# Refining a nanobody against a pyridoxamine 5'-phosphate oxidase family protein

The target was a pyridoxamine 5'-phosphate oxidase family protein, or possibly one domain of it. The nanobody's site spanned loops, helices and part of a strand, with a hydrophobic patch alongside polar and charged side chains.

Target sequence: MNELAKEILDTVEVGALATVNADRTPLVTPLHFARLDDSIIWISEPTARHSVNAFRSGKAEFVVWDDKKRAVFLKTNVAEVSESEKEAAMAAYKKKLPSFMPRCQNPQLYVAPIGKLDEKTTTGNWLHFIA

Starting nanobody: DVQLQASGGGSVQAGGSLRLSCVASQNVSSFKFSGWYRQVPGSQRERVALIGEDITAYAGSVEGRFTISRDNAKNSIYLQMNNLKPEDSAVYYCRASLGTDYWGQGTQVTVSS

Here is the predicted structure of the unmutated complex.
């Protein structure tokens, strides 16, 4: 995986998830996230609008950027973390975010693959990935 | 301790309908959310439908064909499946959540072309 992308994804704690509402209007949701291997993970309510939107379409975009004008953009898919992967995902989340506790009545772990660097759309330190 | 009993699976020809039922050991209105999932051998379980207090949601592949509902009087969660396709063949599992996840034992749906 690209070294700059790994650095940004491992240091910046909050990214923005873009999803599409049922009426085709956009929704943007800030999320605390962590990296697990070649994926990002986060915790949300299954009934939250962004969770329902991603469930309906299976698709989302994610962006994370730092204060040095460097960014990672993901065009990706969203799934629930499998039962067998939950321990590893929670461990990655806690390691990156030891002082953060999401306010969820029914927390669900979600996963989105990072995919491959798209050289066509990548410009300088704005790295675009397509899963 | 919540127990979920799934039923209603079977074999049907493409274009047919089935209704899956999931009977809960407690009032279904107390669940934070409930849902139906499906799994084919060798694949991860995928979410098919979700129902909460003010929301229903569906996977895009089944939207317009499947309907999730709840019946509080019967402590049951249903999945009405219309216009079934061979790719809908799977074991279907119900899920309910009260902070802890509870799963039904599964019911097989087989759609022949």
């Amino acid at each position: 995986m690209n070294e700059l992308a790994k650095e940004i994804l491992d240091t910046v704690e909050v990214g923005a998830l873009a999803t599409v509402n049922a009426d085709r209007t956009p929704l943007v949701t800030p999320l605390h996230f962590a990296r697990l291997d070649d994926s990002i993970i986060w915790i949300s309510e299954p009934t939250a609008r962004h969770s329902v939107n991603a469930f309906r379409s299976g698709k989302a975009e994610f962006v994370v950027w730092d204060d040095k004008k460097r960014a990672v953009f993901l065009k990706t898919n969203v799934a629930e973390v499998s039962e067998s992967e939950k321990e590893a995902a929670m461990a990655a989340y806690k390691k990156k975010l030891p002082s953060f506790m999401p306010r969820c009545q029914n927390p669900q772990l979600y996963v989105a693959p990072i995919g491959k660097l798209d050289e066509k759309t990548t410009t300088g330190n704005w790295l675009h990935f397509i899963a | 301790d919540v127990q979920l009993q799934a039923s209603g699976g079977g074999s049907v020809q493409a274009g047919g309908s089935l209704r899956l039922s999931c009977v809960a050991s407690q009032n279904v209105s107390s669940f934070k959310f409930s849902g139906w999932y499906r799994q084919v051998p060798g694949s991860q379980r995928e979410r098919v439908a979700l129902i909460g207090e003010d929301i229903t949601a569906y996977a895009g592949s089944v939207e317009g064909r499947f309907t999730i509902s709840r019946d509080n009087a019967k402590n049951s969660i249903y999945l009405q499946m219309n216009n079934l396709k061979p790719e809908d063949s799977a074991v279907y599992y119900c899920r309910a959540s009260l902070g802890t996840d509870y799963w039904g034992q599964g019911t097989q749906v087989t759609v022949s072309s």

Residues are numbered sequentially along each chain, not by an antibody scheme. All structures and effects on binding were computed rather than measured, and may be mistaken.

In the starting model, binder Arg47, Leu50, Ala57 and Ala59 gathered around target Phe55. Binder Tyr37, Arg47 and Arg95 engaged target Glu80, while binder Phe33 lay against target Pro46, Thr47 and Asn106. Each round mutated the best nanobody so far, the incumbent, and was judged against it.

## CDR2 and the hydrophobic patch

Round 1 tried Glu53→Pro at a CDR2 position with no lasting target contact. Predicted binding was improved, and the variant became the incumbent. Proline made no steady contact either, but binder Arg47 traded its salt bridge with target Glu80 for a hydrogen bond to the backbone of target Phe55, and binder Leu50 left target Thr47. Proline restricts the backbone, so it may have helped by shaping the loop.

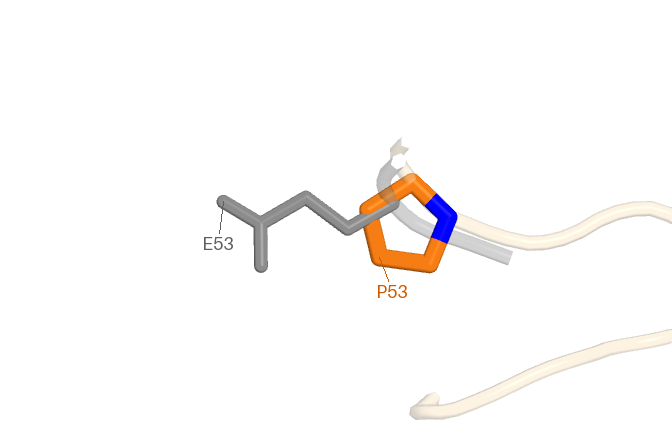
Glu53→Pro, with the old side chain gray and the new one orange; target residues, blue in close-ups, are too distant to appear here. The close-ups each come from a single predicted structure, whose polar contacts are dashed; some don't hold up in repeat predictions, and the text doesn't count them.

Round 2 combined Leu50→Val and Tyr58→His in CDR2. The leucine rested on target Phe55, while the tyrosine only grazed target Phe55 and Arg56. The pair was predicted to destabilize the complex greatly and was dropped. No reliable binding pose emerged. The shorter valine may have fallen short of the target's ring, but either mutation could have been responsible.

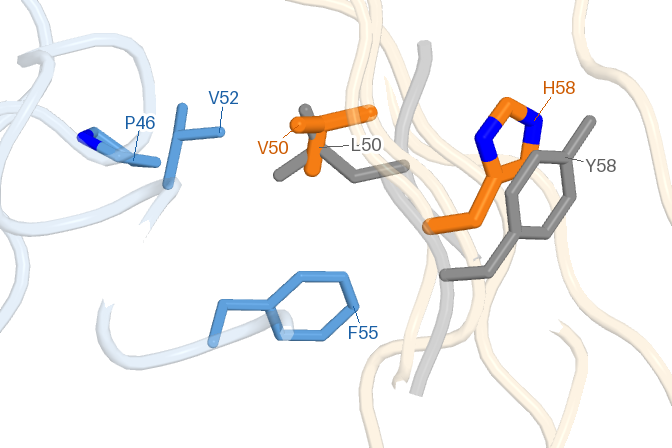
Leu50→Val and Tyr58→His with target Pro46, Val52 and Phe55.

## CDR3 and the target's polar surface

Round 3 made Ser97→Asp in CDR3, replacing a hydrogen-bond partner of target Asn106. Predicted binding was reduced, so the incumbent stayed. The variant could not be placed with confidence. A negative charge may have suited the site poorly, given target Glu80 and Glu83.

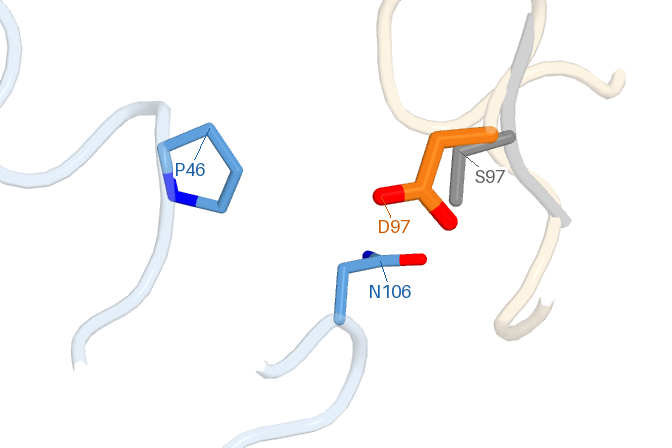
Ser97→Asp, overlaid on the earlier design's pose, with target Pro46 and Asn106.

Round 4 replaced the same serine, still bonded to target Asn106, through Ser97→Arg. This was predicted to stabilize the complex and was kept. Arginine hydrogen-bonded to the backbone of target Pro107. Binder Trp103 gained a hydrogen bond to target Glu83 and binder Leu50 met target Pro46, while the backbone of binder Gly99 lost its bond to target Asn106. The long side chain's reach and these adjustments apparently outweighed having binder Arg95 and Arg97 near the like charge of target Lys86.

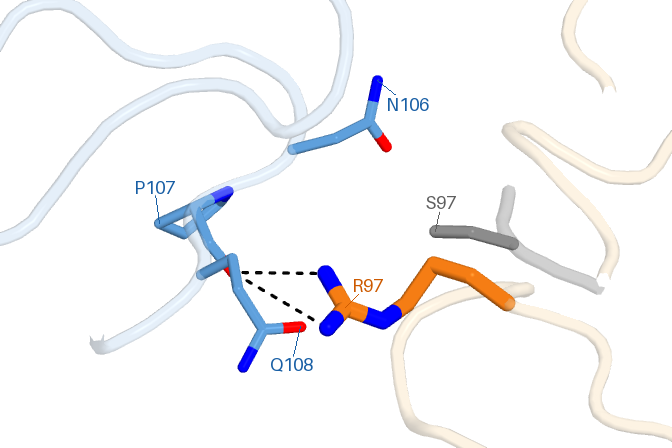
Ser97→Arg with target Asn106, Pro107 and Gln108.

Round 5 paired Ile55→Lys in CDR2 with Arg95→Tyr in CDR3. The isoleucine sat against target Thr47 and Val52. The arginine, though near target Lys86, formed a salt bridge with target Glu80 and a hydrogen bond to target Gln108. Predicted binding was sharply reduced, and neither mutation was kept. There was no trustworthy pose to inspect. Putting a charge on a largely nonpolar surface and removing a salt bridge were both plausible costs.

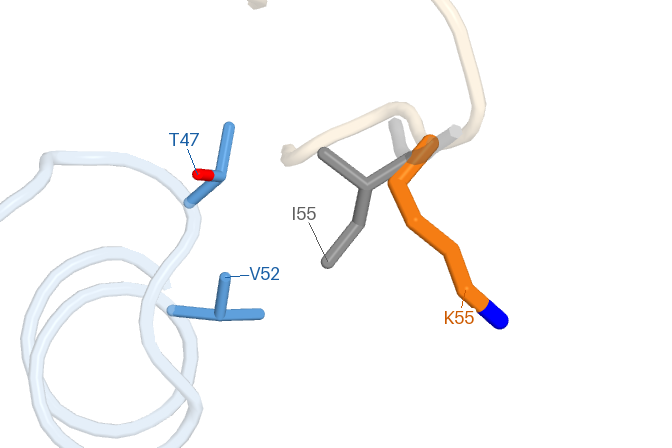
Ile55→Lys, overlaid on the earlier design's pose, with target Thr47 and Val52.

## CDR1 and CDR2 against the target's loops

Round 6 introduced Lys32→Ser in CDR1 and Thr56→Ile in CDR2. The lysine leaned on target Asn106, and the threonine had no steady partner. The pair was predicted to improve binding, and both were carried forward. Binder Ser32 hydrogen-bonded to target Asn106, although binder Phe33, Leu50 and Ala57 lost touch with target Asn106, Pro46 and Val52, respectively. A small hydroxyl group may have suited the asparagine's amide better, but an indirect contribution from binder Ile56, which made no steady contact, could not be excluded.

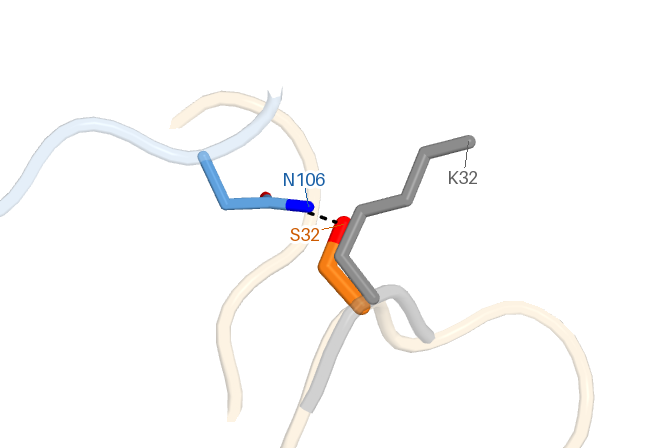
Lys32→Ser with target Asn106.

Round 7 made Gly52→Ser and Ile55→Val in CDR2. The glycine had no persistent contact, whereas the isoleucine touched target Thr47 and Val52. Predicted binding was improved, giving a new incumbent. Serine just brushed target Thr47, and valine retained that residue while losing target Val52. Binder Arg97 was no longer close to target Lys86, which may have eased repulsion, but the local contacts did not explain the gain or single out either mutation.

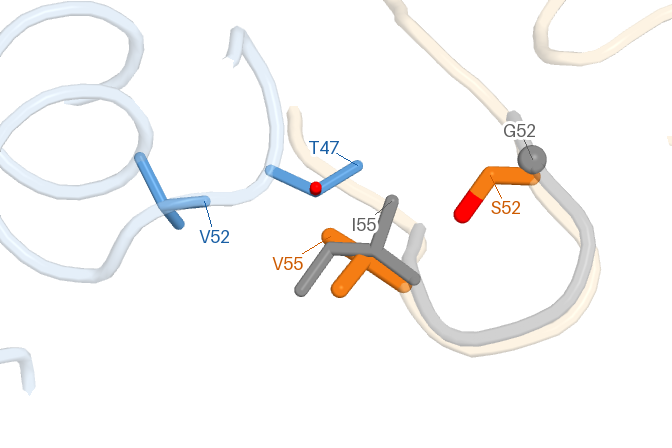
Ile55→Val and Gly52→Ser with target Thr47 and Val52.

Round 8 tested Phe33→Tyr in CDR1 with Asp101→Glu in CDR3. In this incumbent, the phenylalanine lay on target Pro46 and Asn106, and the aspartate formed a salt bridge with target Lys86, near target Glu83. The mutations were predicted to impair binding and were set aside. Tyrosine preserved the ring's contacts, but glutamate only skimmed target Lys86 and Gln108. Binder Arg97 gave up its bond to target Pro107 and settled against target Asn106. The lost polar links probably mattered, though neither mutation was tested alone.

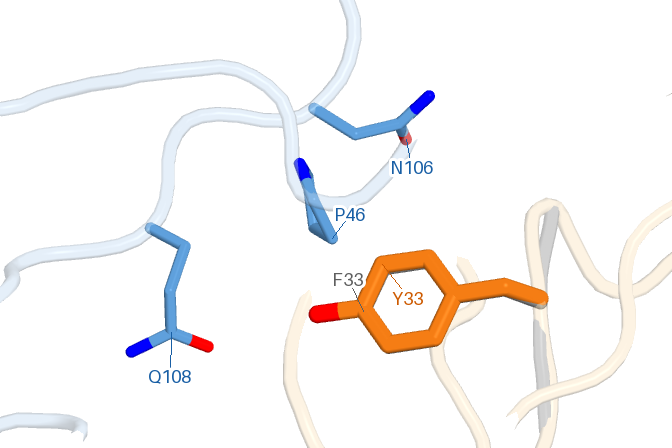
Phe33→Tyr with target Pro46, Asn106 and Gln108.

## Around target Phe55

Round 9 made the single mutation Tyr58→Gln, where the tyrosine lightly touched target Phe55 and Arg56. It was predicted to destabilize the complex strongly and was discarded. Glutamine made the same faint contacts, and binder Ala59 met target Phe55. However, binder Arg47 and Trp103 lost their hydrogen bonds to target Phe55 and Glu83, respectively. The tyrosine may therefore have supported the shape of the nanobody's binding face.

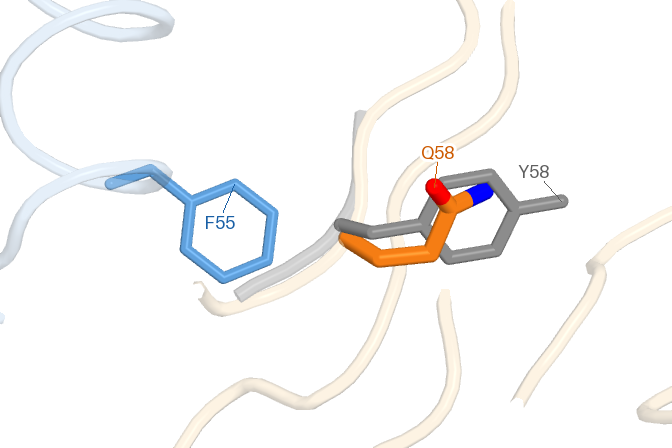
Tyr58→Gln with target Phe55.

Round 10 combined Leu50→His and Tyr58→Phe, replacing a leucine that packed against target Phe55 and the tyrosine at its margin. Predicted binding was greatly reduced, and the incumbent stood. Histidine touched target Pro46 and Phe55, and phenylalanine kept the tyrosine's light contacts, so the contacts offered no clear explanation. A polar ring in a hydrophobic patch, or the missing tyrosine hydroxyl, could have been costly.

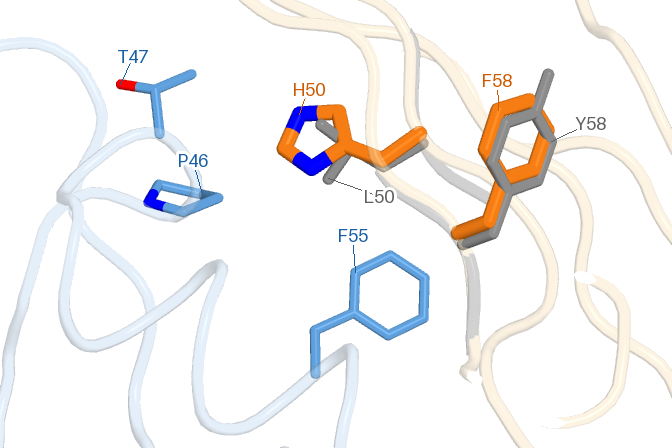
Leu50→His and Tyr58→Phe with target Pro46, Thr47 and Phe55.

## Across the three binding loops

Round 11 brought together Phe33→Trp and Arg97→Tyr. The phenylalanine contacted target Pro46 and Asn106, and the arginine bonded to the backbone of target Pro107. The pair was predicted to impair binding severely and was not kept. Tryptophan retained only target Pro46, while tyrosine lay against target Asn106 without the backbone bond. Binder Ala57 shifted from target Phe55 to Val52, and binder Trp103 lost its bond to target Glu83, suggesting that the bulky rings had disturbed the wider fit.

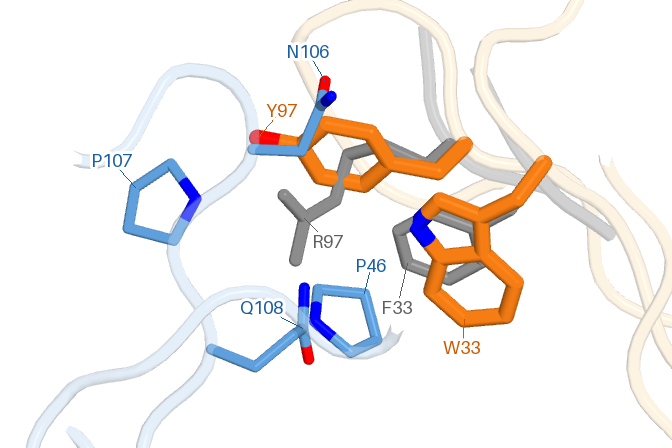
Arg97→Tyr and Phe33→Trp with target Pro46, Asn106, Pro107 and Gln108.

Round 12 tried Ala57→Met in CDR2 with the reversion Arg97→Ser. The alanine touched target Phe55, and the arginine held the backbone of target Pro107. Predicted binding was much reduced, leaving the incumbent in place. Methionine spread across target Thr47, Val52 and Phe55, but serine found no steady partner. Either the added packing failed to compensate for the arginine, or methionine itself may have crowded the patch.

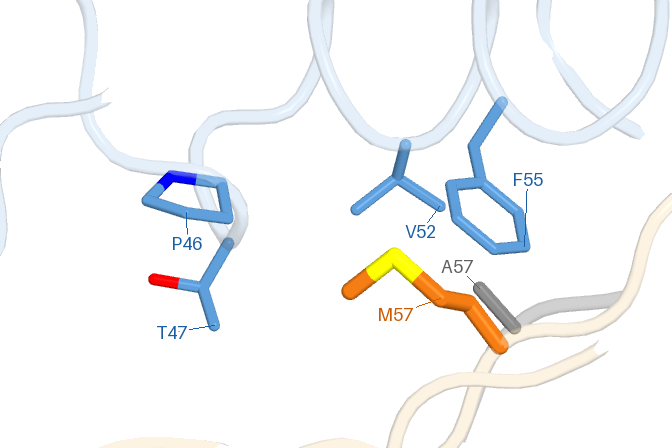
Ala57→Met with target Pro46, Thr47, Val52 and Phe55.

Round 13 made Tyr58→Ser and Asp101→Ser, replacing the ring that grazed target Phe55 and Arg56 and the salt-bridge partner of target Lys86. This was predicted to destabilize the complex greatly and was rejected. Binder Ser58 remained marginal, and binder Ser101 had no lasting contact. Binder Leu50 left target Phe55, binder Ser32 lost its bond to target Asn106, and binder Arg47 swapped its bond to target Phe55 for a salt bridge with target Glu80. New packing on target Thr47 and Ser82 apparently could not offset these losses.

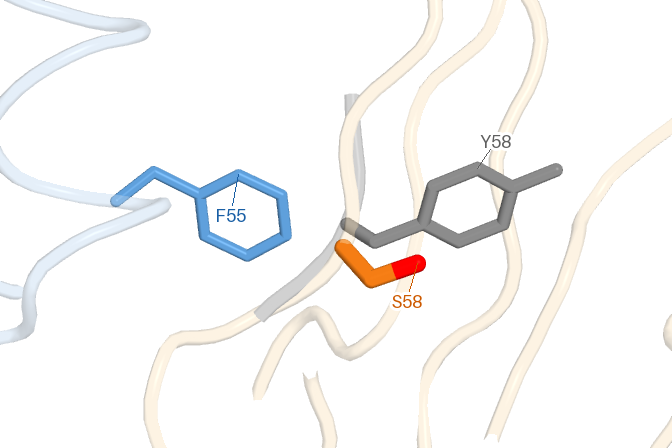
Tyr58→Ser with target Phe55.

Round 14 paired Ser32→Asp with Tyr58→Ala. The serine hydrogen-bonded to target Asn106, and the tyrosine skirted target Phe55 and Arg56. Predicted binding was steeply reduced, and both were dropped. Aspartate kept the bond and added packing, while alanine stayed peripheral. Among other shifts, binder Arg47 again switched its bond to target Glu80 and binder Leu50 left target Phe55. The repeated pattern pointed toward loss of the tyrosine, without clearing the aspartate.

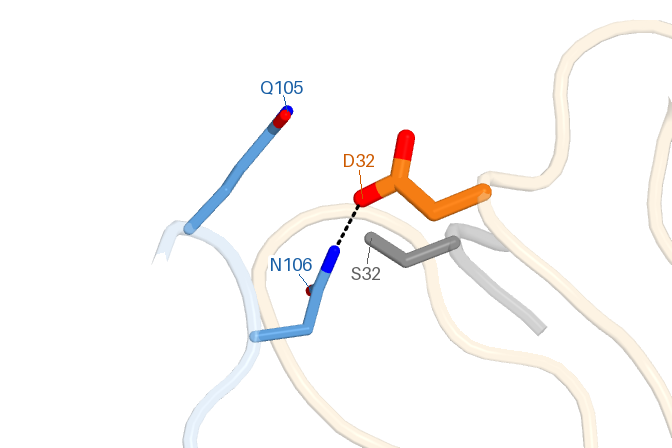
Ser32→Asp with target Gln105 and Asn106.

Round 15 tested Phe33→Trp alone, enlarging the ring that rested on target Pro46 and Asn106. It was predicted to impair binding greatly and was not adopted. Tryptophan touched only target Pro46. Binder Arg47 and Trp103 lost their hydrogen bonds to the target, and binder Ala57 left target Phe55. The larger ring probably did not fit, and could by itself have accounted for round 11.

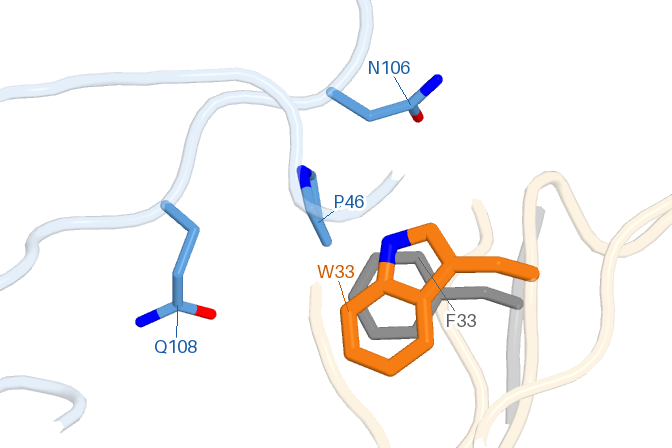
Phe33→Trp with target Pro46, Asn106 and Gln108.

## The interface as a whole

The best design was the incumbent from round 7, carrying Lys32→Ser, Gly52→Ser, Glu53→Pro, Ile55→Val, Thr56→Ile and Ser97→Arg. Its predicted binding was greatly improved over the start, and its interface was modelled with confidence.

Final nanobody: DVQLQASGGGSVQAGGSLRLSCVASQNVSSFSFSGWYRQVPGSQRERVALISPDVIAYAGSVEGRFTISRDNAKNSIYLQMNNLKPEDSAVYYCRARLGTDYWGQGTQVTVSS

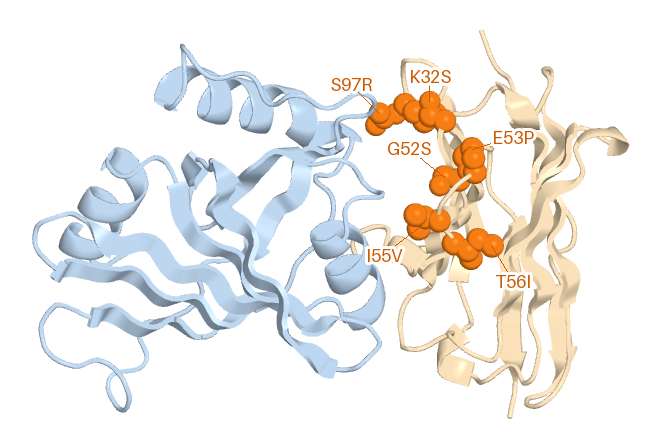
The final complex, with the target pale blue, the binder pale orange and side chains that differ from the start as orange spheres.

The predictions favored a binder that met target Pro46, Thr47 and Phe55 with nonpolar side chains: its own Phe33, Leu50, Val55 and Ala57. Binder Arg47, Gly60 and Arg97 bonded to the target's backbone, with the long arginine preferred over serine or aspartate at position 97. Binder Tyr37 and Arg95 paired with target Glu80, while binder Ser32, Asp101 and Trp103 supplied polar partners for target Asn106, Lys86 and Glu83, respectively. Binder Pro53 and Tyr58 were favored despite little or no direct contact.

The clearest things to avoid in the binder were tryptophan at 33, glutamine at 58 and aspartate at 97, each predicted to impair binding on its own. With less certainty, because the mutations came in pairs, the predictions also disfavored other replacements of Tyr58, changes to Leu50, lysine at 55, and loss of the salt bridges made by Arg95 and Asp101.